Designing a minibinder against CinA

An arginine, long and positively charged, sits in a loop of the damage-inducible protein CinA from a Chloroflexota bacterium. That loop and the nearby strands and loops form the site for a 72-residue minibinder, which meets them with two helices. All structures and binding outcomes here come from computation, and none from experiment.

The target sequence, possibly one domain of the protein: MKLESVSFPEPVLGLAEQLGNQLRQRGWTCATAESCTGGGIAYAITQIAGSSDYLTGGFVTYSNEAKVRVLGVRHSTLDRVGAVSEECAAEMAAGARRALGVEVAISSTGIAGPSGATARKPVGLVYIAVALPDRVETRKLALSGHRATIMQSAIHEALALAVHLTRDRSPMNTEQESE

The starting binder: MSKKEERLERLLEIAKIIMEGWLPLQDIFDELEDSKDKSKEIKELLEIIEEEMEELGKARNKAQKKYDELSQ

Structure prediction before any mutation:
Amino acid sequence: MKLESVSFPEPVLGLAEQLGNQLRQRGWTCATAESCTGGGIAYAITQIAGSSDYLTGGFVTYSNEAKVRVLGVRHSTLDRVGAVSEECAAEMAAGARRALGVEVAISSTGIAGPSGATARKPVGLVYIAVALPDRVETRKLALSGHRATIMQSAIHEALALAVHLTRDRSPMNTEQESE
Amino acid sequence: MSKKEERLERLLEIAKIIMEGWLPLQDIFDELEDSKDKSKEIKELLEIIEEEMEELGKARNKAQKKYDELSQ
């Protein structure tokens, strides 16, 4: 019997495969620091055979206490701007990178709904971050649909950001010999 | 498409449109708050923008709740 629906559609798995290829090209490893995606970023990566070569591990820090204790998210960040914030996503990614000694860490924090939203942080607000050896990049997402759709979209965008930031771009060699 | 499916799609579209309005307001709020201009005029604009963001956020959450209830 063929299953007609999948938790990870082809674009997500394609991004996970591309990320793995790019990490291998760099000799890099990666980790995840997930909240609203519930481990789905790591799970998508594990669907690629051989991903244990570059996926070191991940954290699902669903509570604020876990973010502080496990990932070193600052209490002041949580007090000032909350867990659903650019700053928290960045600290989660940086924390996972330090904790596991990897080159790349991918984080997610947000409100997949139906509960957990406020007027200032509505359902569908998600922040993702990718920490690299030299910087941390964040993105603010406004996602739509029911809970599962919002989670899947966040996973897609997190992997897409990681793929974008790990793409190897070498200057084109313009030296040529004409003989 | 059934009438129920049409209503569900409309609710998702409404929620999306509300968020499309909410995001630029948050961007402008952050930009003005980060500026070094602490004038009375800027502070008054921040309050207005914050109130509008809150109303849009409530509307977004209400649309989501109606969507979830109808889709059960």
């Amino acid at each position: 019997m063929k299953l007609e629906s999948v938790s990870f559609p082809e674009p997500v798995l394609g991004l996970a495969e591309q990320l793995g290829n790019q990490l291998r090209q760099r000799g890099w490893t990666c980790a995840t620091a997930e909240s609203c995606t519930g481990g789905g970023i790591a799970y998508a990566i594990t669907q690629i055979a051989g991903s244990s070569d570059y996926l070191t591990g991940g954290f699902v820090t669903y509570s604020n206490e876990a973010k502080v204790r496990v990932l070193g998210v600052r209490h002041s960040t949580l007090d000032r701007v909350g867990a659903v914030s650019e700053e928290c996503a960045a600290e989660m990614a940086a924390g996972a990178r330090r904790a596991l000694g990897v080159e790349v860490a991918i984080s997610s924090t947000g409100i997949a709904g139906p509960s957990g939203a406020t007027a200032r942080k509505p359902v569908g607000l998600v922040y993702i971050a990718v920490a690299l050896p030299d910087r941390v990049e964040t993105r603010k997402l406004a996602l739509s649909g029911h809970r599962a759709t919002i989670m899947q979209s966040a996973i897609h965008e997190a992997l897409a950001l990681a793929v974008h930031l790990t793409r190897d771009r070498s200057p084109m060699n313009t030296e040529q010999e004409s003989e | 498409m059934s009438k129920k499916e049409e209503r569900l799609e409309r609710l998702l579209e409404i929620a999306k449109i509300i968020m499309e309005g909410w995001l630029p307001l948050q961007d402008i709020f952050d930009e003005l708050e980060d500026s070094k201009d602490k004038s009375k005029e800027i502070k008054e604009l921040l309050e207005i923008i914050e109130e509008e963001m809150e109303e849009l956020g409530k509307a977004r959450n209400k649309a989501q709740k109606k969507y979830d209830e109808l889709s059960q």

1. What does Q64A do in the binder's second helix? The variant scores far above the start and becomes the best design so far. Gln64 lay against target Val123 and hydrogen-bonded to the Gly145 backbone. Alanine gives up that bond and touches target Pro114 and Val123. Elsewhere, binder Ala15 and Lys16 reach target Ser144, and binder Asp30 forms a salt bridge with target Lys140. The smaller side chain may let both helices settle closer, and it is carried forward.

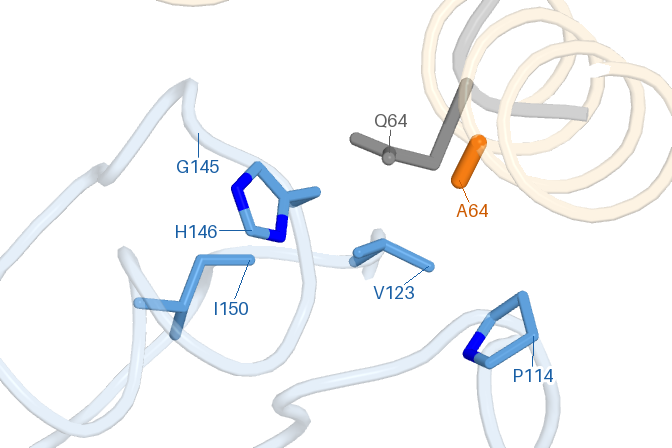
Q64A beside target Pro114, Val123 and Gly145, with the old side chain gray, the new one orange and target residues blue. The close-ups each come from a single predicted structure, whose polar contacts are dashed; the discussion ignores those that don't recur across predictions.

2. Does the hydroxyl added by F29Y in the first helix matter? The variant scores about level with the best design so far, so Phe29 stays. Either ring only grazes target Arg120, which suggests that the hydroxyl finds little to do.

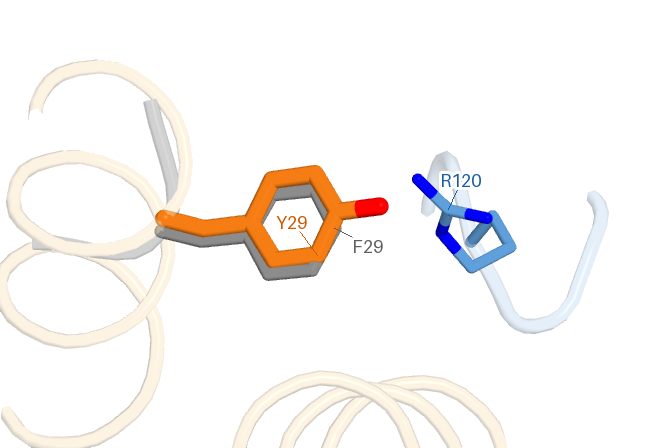
F29Y near target Arg120.

3. What happens when W22Y puts a smaller ring in the first helix? The modelled interaction gets much weaker. Trp22 covers target Pro122, Leu125 and Ala142, of which tyrosine keeps only Pro122. New hydrogen bonds join Tyr22 to the target's Arg120 backbone and binder Gln26 to target Lys140, but they apparently cannot replace tryptophan's broad nonpolar face.

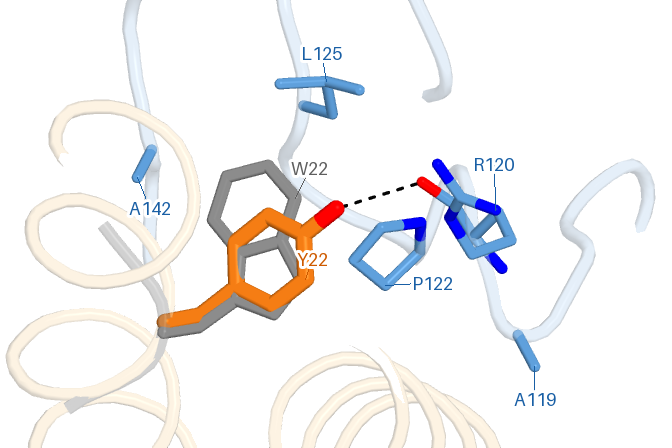
W22Y with target Arg120, Pro122, Leu125 and Ala142.

4. How does M19F, also in the first helix, fare? It scores far below the best design so far. Phenylalanine retains methionine's contacts with target Pro122 and Ala142 and adds Gly124 and Leu125. However, binder Ala15 and Lys16 leave target Ser144, and binder Asp30 loses its salt bridge. The rigid ring may shift a helix that flexible methionine allows to lie close.

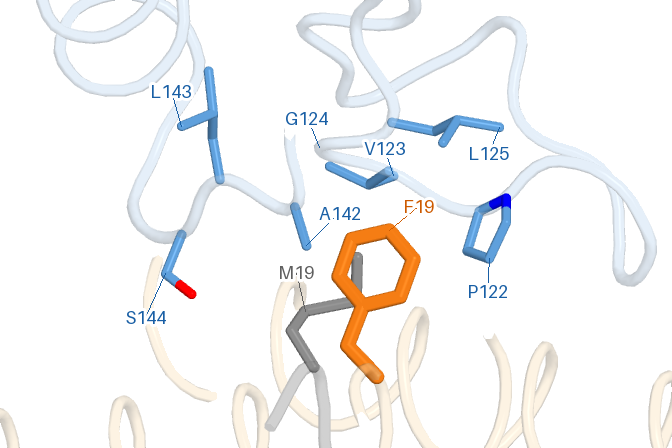
M19F among target Pro122, Gly124, Leu125 and Ala142.

5. What comes of placing an acid in the first helix with L23E? The modelled interaction is essentially unchanged, and Leu23 stays. Leucine rests against target Lys140 and Ala142, whereas glutamate touches only Ala142 and makes no salt bridge with the lysine. Having an opposite charge nearby does not ensure a pairing.

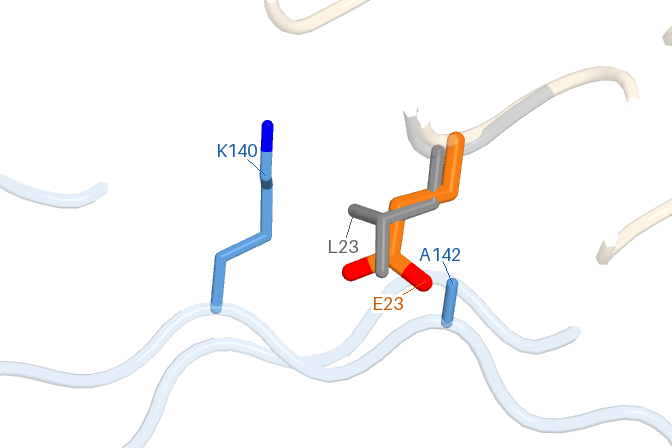
L23E beside target Lys140 and Ala142.

6. What if F29K trades a first-helix ring for a positive charge? This variant scores far below the best design so far. Phenylalanine brushed target Arg120, while lysine has no lasting target contact. The arginine's salt bridge moves from binder Glu50 to Glu54, and binder Ala15 leaves target Ser144. Since tyrosine is tolerated here, a ring may support the binder's own shape, or the added charge may disturb the arginine.

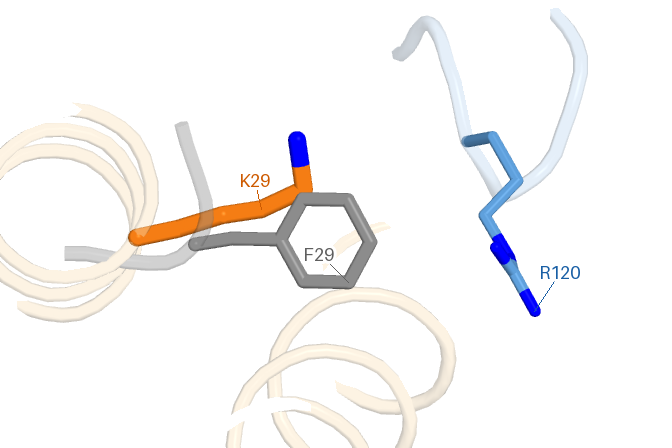
F29K near target Arg120.

7. How does the second helix take M53R? The modelled interaction gets weaker. Met53 lies against target Arg120, and the replacement brings two positive charges together, where they probably repel. Binder Glu54 gains a salt bridge to Arg120, but binder Glu50 no longer packs against that residue.

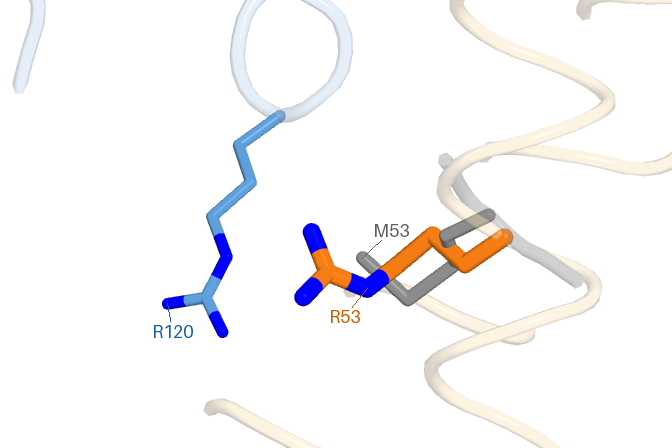
M53R with target Arg120.

8. What does reversing a second-helix charge with E54R do? The variant scores about the same as the best design so far, which keeps Glu54. Both side chains lie along target Ala119 and Arg120, and the variant adds a hydrogen bond from binder Gln26 to Arg120. This position seems to use the side chain's carbon stem more than its charged tip.

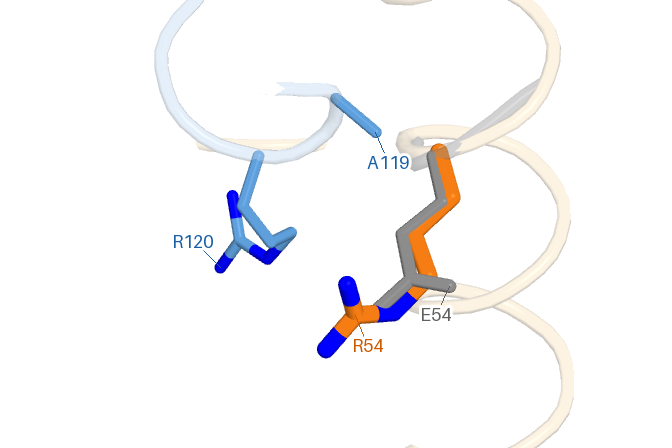
E54R alongside target Ala119 and Arg120.

9. What follows from R60K, which keeps the charge at a second-helix position? The result is a much weaker modelled interaction. Arg60 hydrogen-bonds to the backbone of target Val123, Leu143, Ser144 and Gly145. Lysine keeps the bonds to Val123 and Leu143 alone, and binder Ala15 and Lys16 also part from target Ser144. Arginine's broad guanidinium group can probably span backbone oxygens that a single amino group cannot.

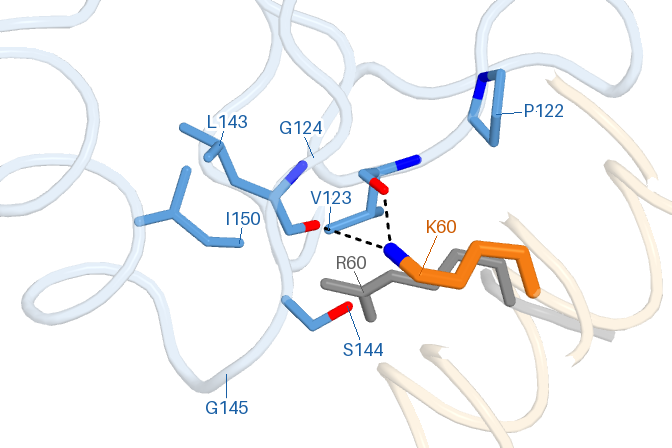
R60K with target Val123, Leu143, Ser144 and Gly145.

10. Where does L12Y, early in the first helix, leave the design? It scores far below the best design so far. Leucine touches target Gly145, and tyrosine extends to Ser144 as well. Meanwhile binder Ala15 loses its contact with Ser144, and binder Arg60 loses both its bond to that residue and its packing against target Val123. The bulky ring may be crowding its neighbours out.

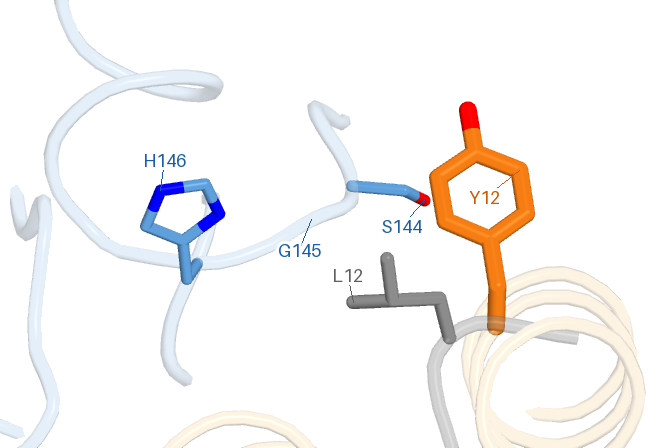
L12Y beside target Ser144, Gly145 and His146.

11. What is the effect of N61L, a nonpolar replacement in the second helix? The modelled interaction becomes far weaker. Asn61 touches target Pro122 and hydrogen-bonds to the backbone of Thr118 and Val123. Leucine's side chain cannot make such bonds, which is a likely cause, although the variant cannot be placed reliably on the target.

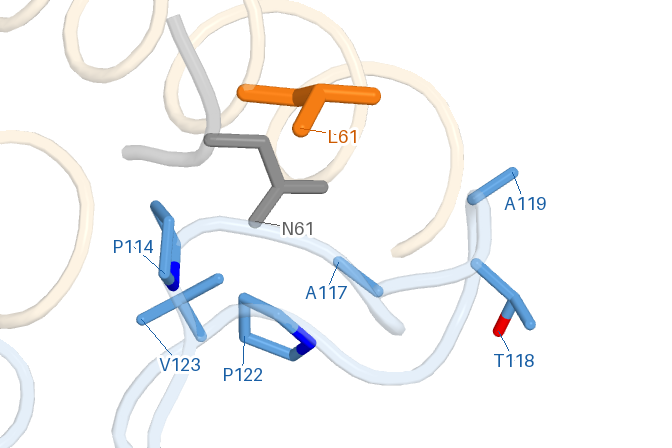
N61L with target Thr118, Pro122 and Val123.

12. How does M53E, a negative charge in the second helix, turn out? It scores far below the best design so far. Glutamate might be expected to pair with target Arg120, which methionine touches, but no dependable binding arrangement emerges. With both charges now disfavored here, methionine's nonpolar character appears to matter.

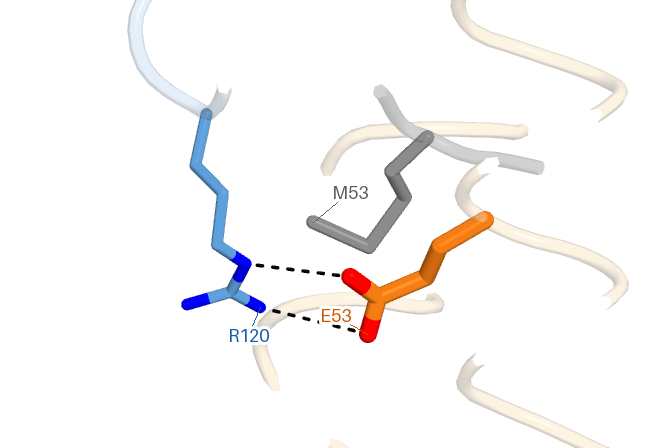
M53E near target Arg120.

13. What happens when G57N adds a side chain to the second helix? The modelled interaction weakens sharply. Gly57 only skims target Ala119 and Pro122, and the variant's placement is too uncertain to give contacts. Glycine may be leaving room for the target loop that asparagine would fill.

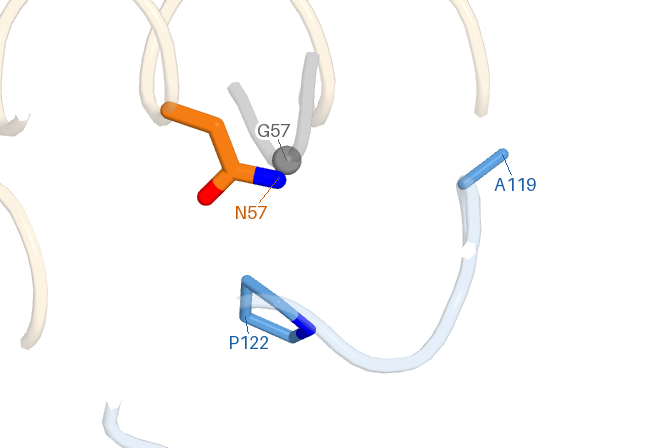
G57N beside target Ala119 and Pro122.

14. What about M53L, a branched side chain in the second helix? The modelled interaction gets stronger, and this variant becomes the best design so far. Like methionine, leucine rests against target Arg120. Binder Gln26 gains a hydrogen bond to that arginine, while binder Ala64 loses touch with target Pro114. The less flexible leucine may offer the arginine a steadier nonpolar surface, though the contacts alone do not settle this.

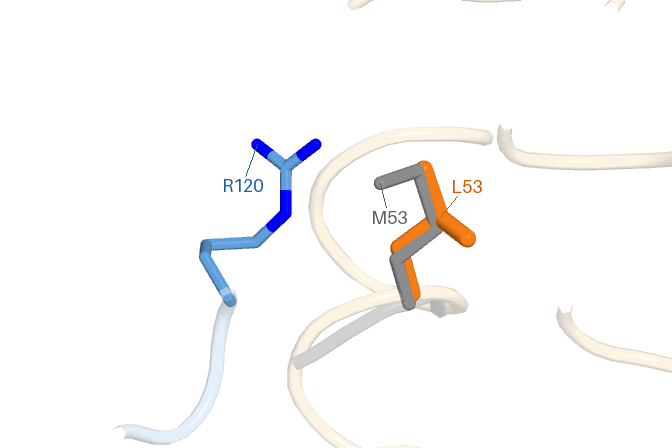
M53L with target Arg120.

15. How does L53A, which shortens that same side chain, compare? It scores far below the best design so far, so Leu53 stays. Leucine supported target Arg120, whereas the alanine variant has no reliable predicted position. Being nonpolar seems insufficient here without the size to reach the arginine.

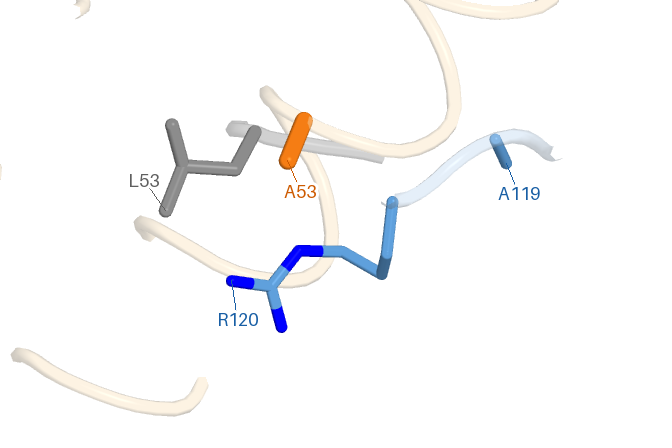
L53A laid onto the earlier design's pose, with target Ala119 and Arg120.

The best design overall is Q64A+M53L, which scores far above the start and has a confidently predicted interface.

Its sequence: MSKKEERLERLLEIAKIIMEGWLPLQDIFDELEDSKDKSKEIKELLEIIEEELEELGKARNKAAKKYDELSQ

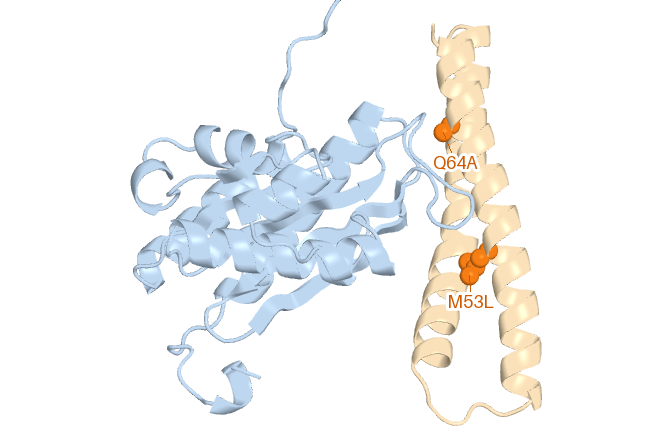
The whole final complex, with the target pale blue, the binder pale orange and side chains that differ from the start as orange spheres.

What does this target want from a binder? The predictions favor nonpolar side chains of well-matched size: Trp22 and Met19 over the target patch around Pro122 and Ala142, Leu12 at target Gly145, and Leu53 against target Arg120. They also favor Arg60 and Asn61 for hydrogen bonds to the target backbone, small residues at binder positions 57 and 64, and an aromatic ring at 29. Binder Asp27, Asp30 and Glu50 supply salt bridges to target Lys140 and Arg120, though no variant replaces them. Binder positions 23 and 54 each tolerate the change of charge tried.

In the binder, the predictions argue against a charge or a very short side chain at 53, lysine at 29 or 60, a smaller ring at 22, and leucine at 61. They also disfavor aromatic rings at 12 and 19, which gain local contacts while others along the interface are lost.